Designing a minibinder for ribose 5-phosphate isomerase B

A surface that mixes hydrocarbon, charge and exposed backbone poses a chemical problem for a binder. Covering nonpolar side chains is favorable, but polar groups that lose their water in the process need new partners. The site considered here, a patch of helices and loops on bacterial ribose 5-phosphate isomerase B, presented such a mixture. All structures and binding effects described below were computed, and none was measured.

Target sequence: MKIIIGSDHAGFDLKEEIKAFLETELGHEVEDVGVFNKDSADYPVMAQKVAGAITEEKFPFGILICGTGIGMSIAANRYKGVRAALCHNILTARLSRQHNDANILAMGGRIIGVSLAQEMVREFLTTSFEGGRHKRRIDQID

Starting binder sequence: SRLDPAYELRGNELQIALLRSSGMSRADVIETLQLMKRVYERKRDAGQMRGISEEIARVNQEEIEYWRRQ

Predicted structure:
């Protein structure tokens, strides 16, 4: 499938590892909106690009990485139809899909190791939304 | 980009610390640790990270045993 990814400078190294993982191990096509180096950058710029693409239904899922993931989650959730989930571990990545129909995974590049982040991404992209009462609840957000 | 064993080990240790203070149920903590352990077991079996992947899997198993005794 097509995945859109972005980070600020603090998330750059992890973003590059996740991009490679998506392309070579999971076989996905990846759109990378930056950043492309470690120079200081404003996380809302990348959040806008990823969230905008999700809102326009150009991509089924997005990934946003900054230092803690918090700023990316805040910025991305300003967009209608975006459900960005700030996740810290594999179980919360799964639950964000099962219960919240999250369409953007937000992660902290300074606090999550590459191997665990890769599994969070795998879990996020392969877990189905449960629907039912969860659908009724999330419909109240928009 | 290159995996840094120190970052992998530190990241896993941080996750254990966060789980211990999280307020999550014992069952959910154990499930999370099992998921973490399986990540590193798969890397060991694939010949990746060699000794560090086995060490991290062992650390996660020890943490599972700690939670089972609580």
């Amino acid at each position: 499938m097509k995945i859109i990814i972005g980070s600020d400078h603090a998330g750059f190294d992890l973003k590059e590892e996740i991009k490679a993982f998506l392309e070579t191990e999971l076989g996905h096509e990846v759109e990378d909106v930056g950043v492309f180096n470690k120079d200081s950058a404003d996380y809302p710029v990348m959040a806008q690009k990823v969230a905008g693409a999700i809102t326009e239904e150009k991509f089924p899922f997005g990934i946003l990485i900054c230092g803690t993931g918090i700023g990316m989650s805040i910025a991305a959730n300003r967009y209608k139809g975006v459900r960005a989930a700030l996740c810290h571990n594999i179980l919360t990545a799964r639950l964000s899909r099962q219960h919240n129909d999250a369409n953007i995974l937000a992660m902290g590049g300074r606090i999550i190791g590459v191997s665990l982040a890769q599994e969070m991404v795998r879990e996020f992209l392969t877990t189905s939304f449960e629907g039912g009462r969860h659908k009724r609840r999330i419909d109240q957000i928009d | 980009s290159r995996l840094d064993p120190a970052y992998e080990l530190r990241g896993n240790e941080l996750q254990i610390a966060l789980l211990r203070s999280s307020g999550m149920s014992r069952a959910d903590v154990i499930e999370t640790l099992q998921l973490m352990k399986r990540v590193y077991e798969r890397k060991r079996d694939a010949g990746q990270m060699r000794g560090i992947s086995e060490e991290i899997a062992r650390v996660n198993q020890e943490e599972i045993e700690y939670w089972r005794r609580q």

The 70-residue binder met the target through its N-terminal loop and its first two helices. Each design carried one or more binder mutations and was compared with the reference, meaning the best design up to that point. The starting sequence was the initial reference.

The first design carried Q15T, in helix 1, and its modelled interaction was much weaker. Q15 had formed a hydrogen bond with the backbone of target H88, whereas the mutant could not be placed on the target with confidence. Threonine can also form hydrogen bonds, but it is shorter and branches close to the main chain, so it probably could not reach the same partner.

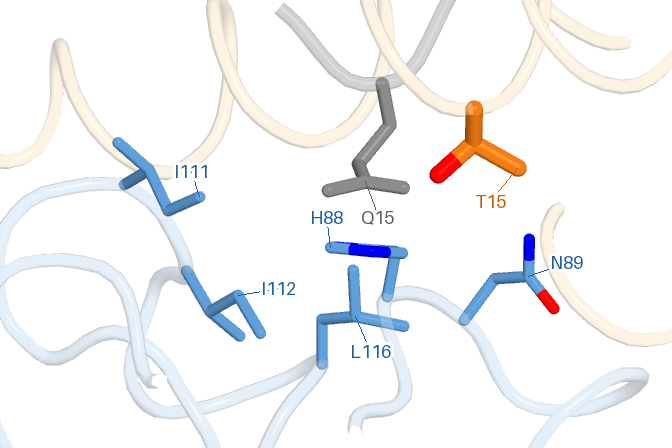
Q15T near target H88, N89 and I111, with the old side chain in gray, the new one in orange and target residues in blue. These views use one predicted model apiece and draw its polar contacts as dashes; only those that persist from model to model count as bonds in the text.

L35T, in helix 2, greatly weakened the modelled interaction. L35 had rested against target I90, a pairing of two hydrocarbon side chains, and no reliable binding arrangement emerged with threonine. A smaller residue bearing a hydroxyl group would be expected to cover isoleucine less well, and it is also less suited to a helix.

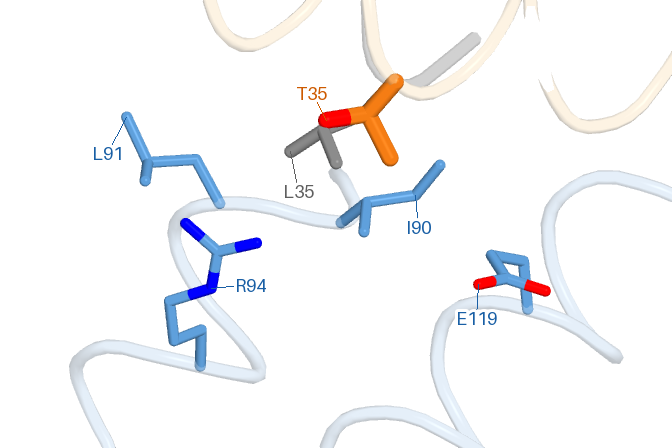
L35T laid onto the reference pose, beside target I90, L91 and R94.

With Q15N, D28E and Y40L together, the modelled interaction became far weaker. In the reference, Q15 bonded to the backbone of target H88, D28 lay against target L91, and Y40 covered target S115 and L116. The mutant's position was uncertain. Asparagine keeps the amide of glutamine on a shorter stalk, glutamate lengthens the acid, and leucine gives up a broad ring. Lost reach at position 15 would agree with Q15T, but the three effects could not be separated.

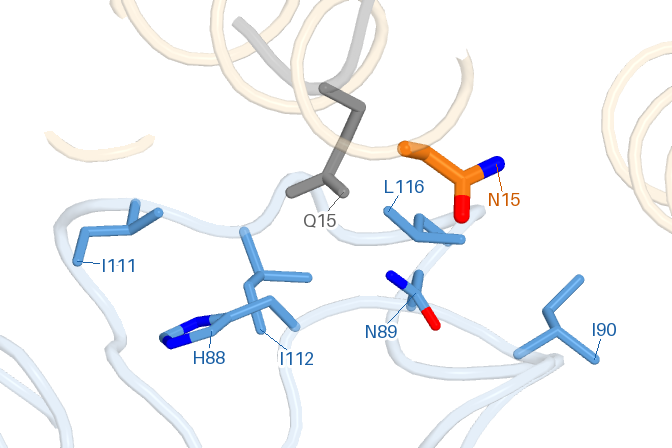
Q15N among target H88, N89, I111 and I112.

L3F, in the N-terminal loop, left the modelled interaction about the same. Phenylalanine lay against target V114 just as leucine had, and binder Y7 gained a contact with target G113. The position apparently accepted either hydrophobic side chain without rewarding the larger one, and leucine was retained.

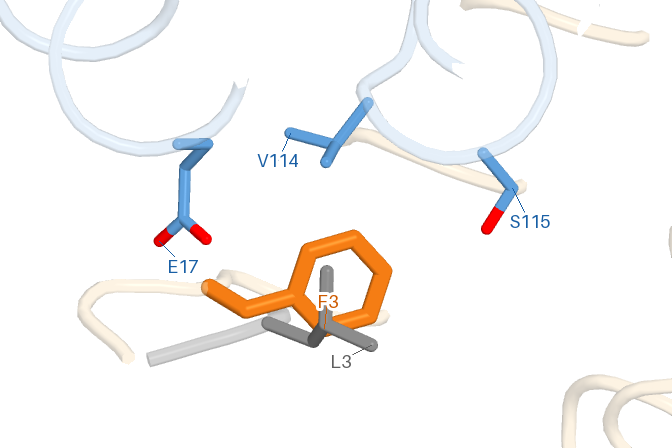
L3F beside target E17, V114 and S115.

The combination of Q15M, L35Q and R42E gave a much weaker modelled interaction. The original residues had supplied the hydrogen bond to target H88, the packing against target I90 and a salt bridge with target E119, respectively, and the mutant had no dependable placement. Methionine lacks the amide of Q15, and glutamine brings a polar group to a nonpolar partner. R42E might have relieved repulsion from nearby target R122, but it would also have set an acid opposite E119. Any of these mutations could have contributed.

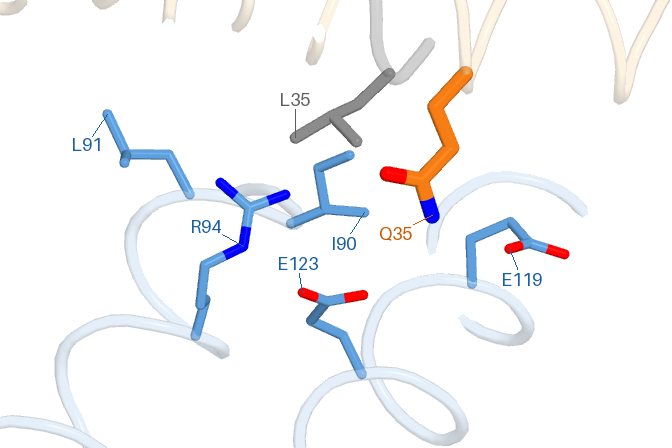
L35Q near target I90, L91, R94 and E119.

For K43Y, in helix 2, the modelled interaction weakened sharply. K43 had lain along target S115 and donated a hydrogen bond to target Q118. With tyrosine, the prediction did not settle on a credible complex. A rigid aromatic ring may have fitted poorly where a slender, flexible chain had served, and the mutation also removed a positive charge.

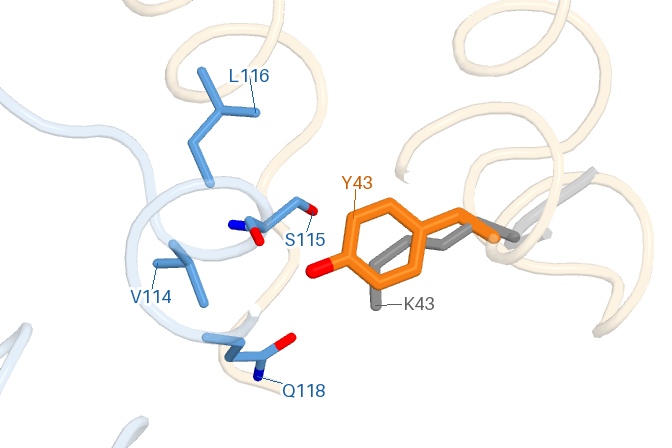
K43Y superimposed on the reference pose, near target S115, L116 and Q118.

D4S strengthened the modelled interaction. Neither aspartate nor serine at this loop position made a lasting contact with the target, so the contacts did not explain the gain. Removing a negative charge or changing the loop's preferred shape might have acted indirectly. This design became the reference.

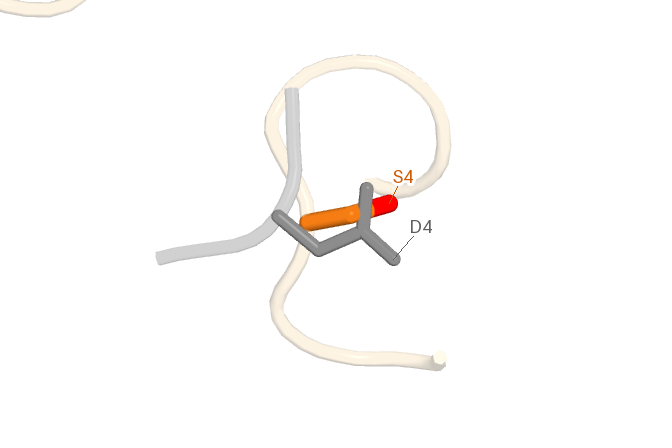
D4S, with no target residue close enough to be drawn.

R2Y, in the same loop, made no appreciable difference to the modelled interaction. The backbone of R2 had bonded to target E17 in the starting design, but in the current reference R2 had no consistent partner. Tyrosine only grazed target D13 and R110, evidently too lightly to matter, and arginine stayed.

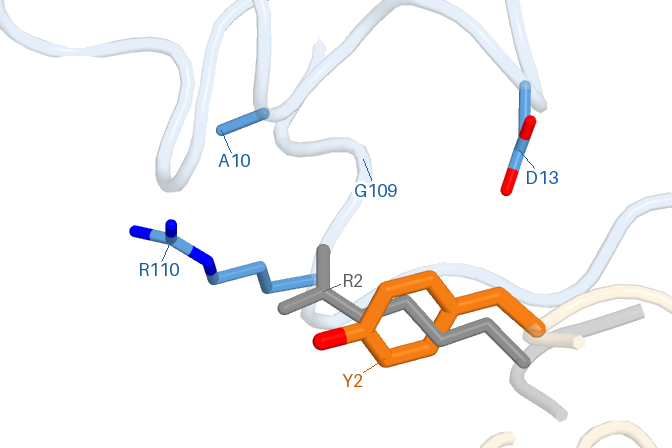
R2Y near target D13, G109 and R110.

A design combining E8R, L14F and M24F had a far weaker modelled interaction. E8, in helix 1, had formed hydrogen bonds with both the side chain and the backbone of target S115. Binder L14 had packed against target I111, while M24, in a loop, had brushed target N89 and L91. The mutant was not confidently positioned. Arginine, a hydrogen-bond donor, could hardly take over the accepting role of a carboxylate, although crowding by either phenylalanine was also possible.

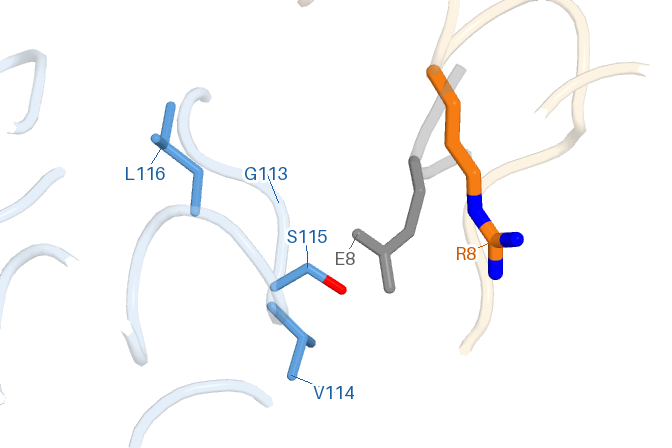
E8R beside target G113, V114, S115 and L116.

Changing helix 2 with T32Y, V39F and K43Q likewise made the modelled interaction much weaker. T32 had sat against target N89 and L91, V39 against target S115, L116 and E119, and K43 against target S115. No trustworthy arrangement was found for the mutant. Two large rings in place of compact side chains could have held the helix away from the target, but the loss of lysine could not be ruled out as a cause.

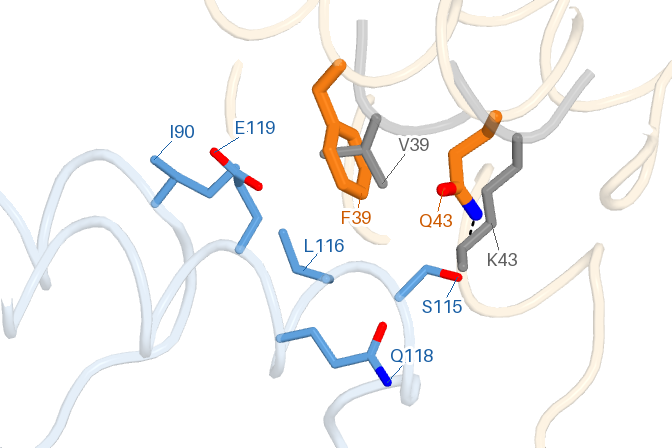
V39F and K43Q near target I90, S115, L116 and E119.

Under Q15R, the modelled interaction was greatly weakened. The hydrogen bond from Q15 to the backbone of target H88 gave way to an uncertain placement of the whole binder. Arginine has ample reach and can donate hydrogen bonds, so a lack of length could not account for every result at this position. Taken with the other substitutions, the result suggested a need for the particular size and neutral amide of glutamine.

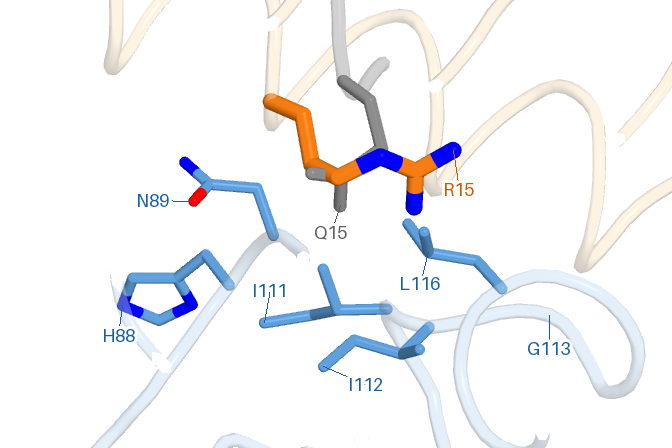
Q15R among target H88, N89, I111 and I112.

E31D, in helix 2, produced a much weaker modelled interaction. E31 had formed a salt bridge with target R94, whereas aspartate, one methylene shorter, held no steady contact. Binder L14 also lost its packing against target I111, and a new hydrogen bond from binder S1 to target E17 did not compensate. Keeping the charge was not enough. The shorter side chain may have disturbed the seating of the binder, and aspartate is also a poorer helix former.

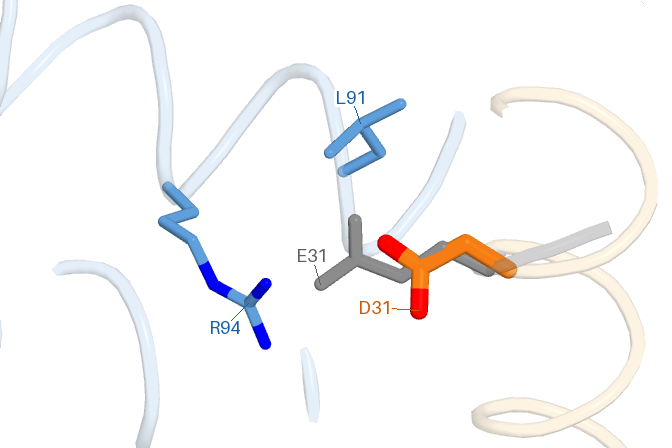
E31D opposite target L91 and R94.

With L14I, in helix 1, the modelled interaction grew stronger. Isoleucine kept the contact with target I111, and binder R2 gained one with target E16. Because the two isomers differ in branching but not in size, a better fit of shape was a plausible explanation, though the distant contact might also have helped. L14I joined D4S in the reference.

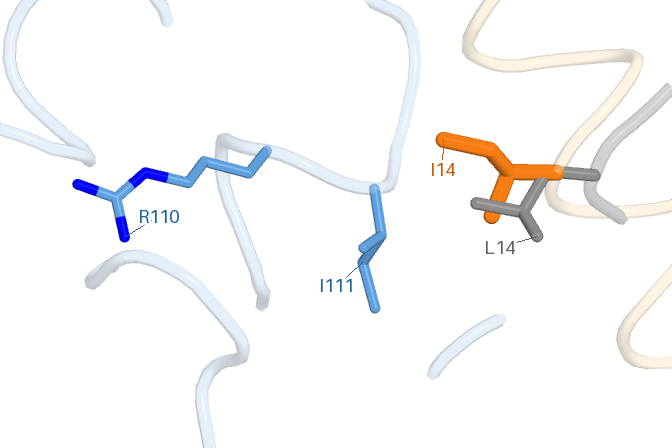
L14I beside target R110 and I111.

The modelled interaction became far weaker when S4D, I14R and E31I were combined. S4 had no regular target partner, I14 had packed against target I111, and E31 had paired with target R94. The mutant's location was poorly defined. S4D undid an earlier gain, I14R put a charge against hydrocarbon and near target R110, and E31I offered R94 no polar partner. Their individual shares remained unknown.

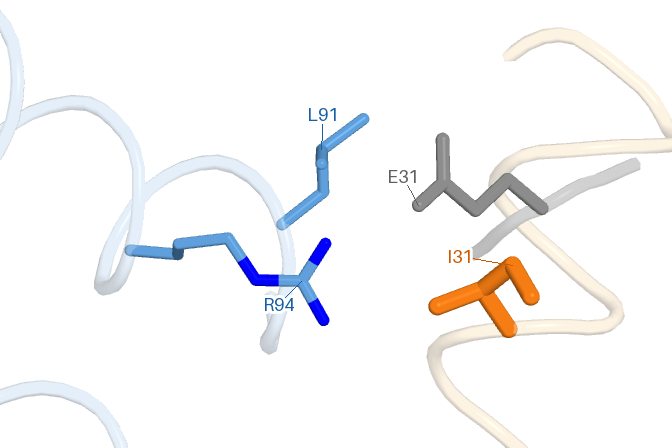
E31I laid onto the reference pose, near target L91 and R94.

Q48N, in a loop after helix 2, left the modelled interaction essentially unchanged. Neither amide engaged the target persistently, which fitted a position outside the interface. Binder K43 gained a hydrogen bond to target S115 without an overall benefit, and the mutation was not kept.

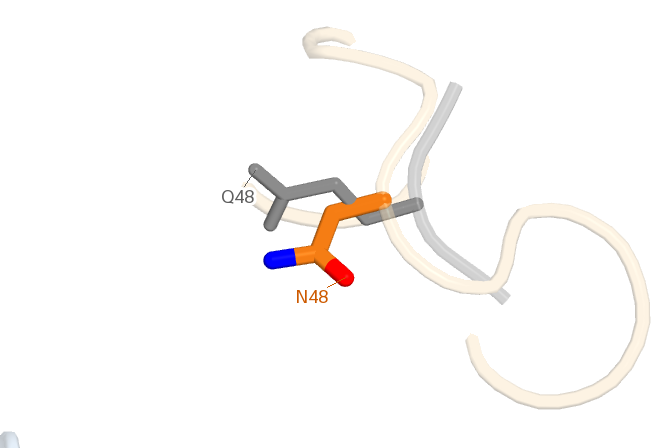
Q48N, with no target residue near enough to appear.

After E31Q, the modelled interaction was about as strong as before. The salt bridge with target R94 was replaced by light contacts with target L91 and R94, while binder R10 gained a hydrogen bond to the backbone of target R110. This refined the lesson of E31D, because losing the salt bridge did not necessarily carry a cost. Glutamine preserves the length and helical tendency of glutamate, which may have mattered more than charge, although the new bond could have offset a loss. The reference kept E31.

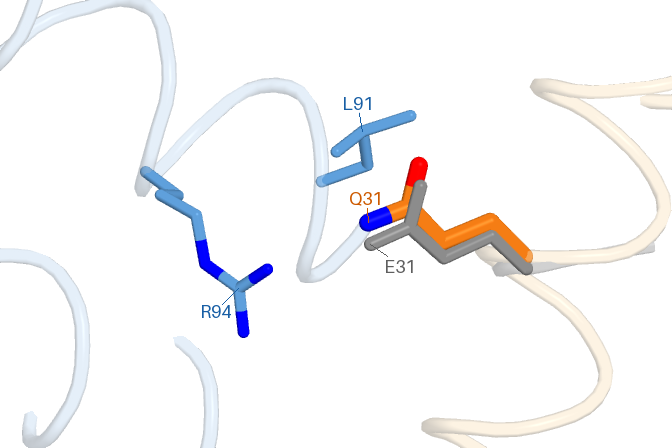
E31Q opposite target L91 and R94.

E13R, L18M and D28L together made the modelled interaction stronger. Binder position 13, in helix 1, had no stable target contact before or after. M18, in the same helix, lay against target H88 as L18 had, and L28 took over the contact of D28 with target L91. Replacing a carboxylate with hydrocarbon beside leucine made chemical sense, but flexible methionine or the more positive overall charge could also have helped. No mutation was tested alone, and all three were carried forward.

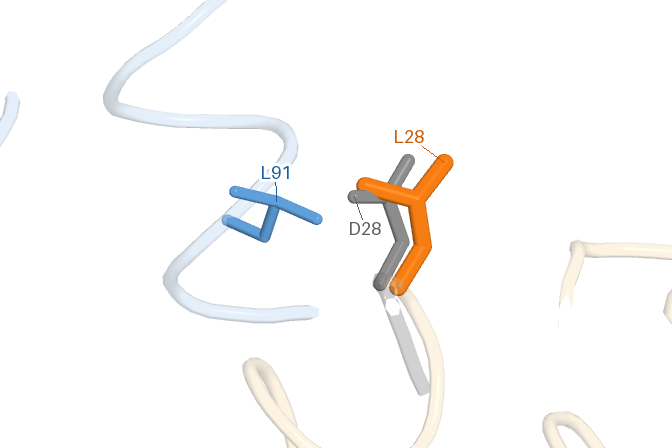
D28L beside target L91.

That design was the best overall. It differed from the start by D4S, E13R, L14I, L18M and D28L, and its modelled interaction was much stronger, with a confidently predicted interface.

Final binder sequence: SRLSPAYELRGNRIQIAMLRSSGMSRALVIETLQLMKRVYERKRDAGQMRGISEEIARVNQEEIEYWRRQ

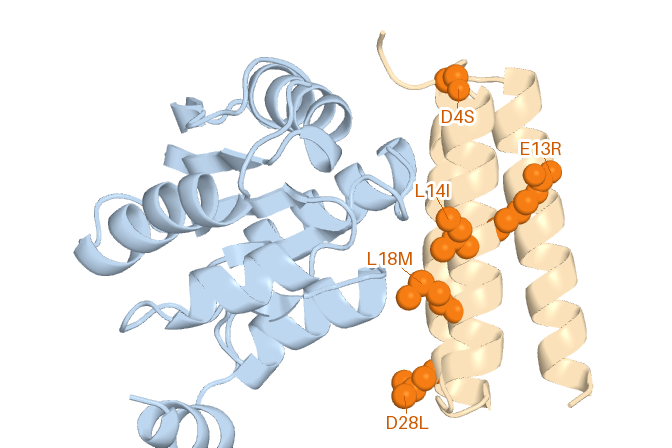
The final complex, with the target in pale blue, the binder in pale orange and side chains that differ from the start as orange spheres.

For this target, the predictions favored precise hydrogen bonding to its loops and the adjoining helix. Binder Q15, which in the final complex bonded to the backbone of target H88 and I111, was best left as glutamine. Binder E8 engaged target S115, and Y7 bonded to the backbone of target G109 and I112, though neither was tested alone. Around these bonds, the favored design used hydrophobic side chains of moderate size: L3 against target V114, I14 against target I111, M18 against target H88, L28 against target L91, L35 against target I90, and M36 and V39 against target L116. Compact T32 met target N89 and L91, and Y40 covered target S115 and L116.

At the polar margins, the predictions favored long side chains: glutamate or glutamine at binder position 31 facing target R94, R42 facing target E119, and K43 facing target S115 and Q118. Serine was preferred to aspartate at binder position 4. The single mutations argued against shortening or charging position 15, threonine at 35, aspartate at 31 and tyrosine at 43. Less directly, the combined mutations cautioned against reversing the charges at 8 and 42, placing a charge at 14, or adding large rings at the closely packed positions 14, 32 and 39.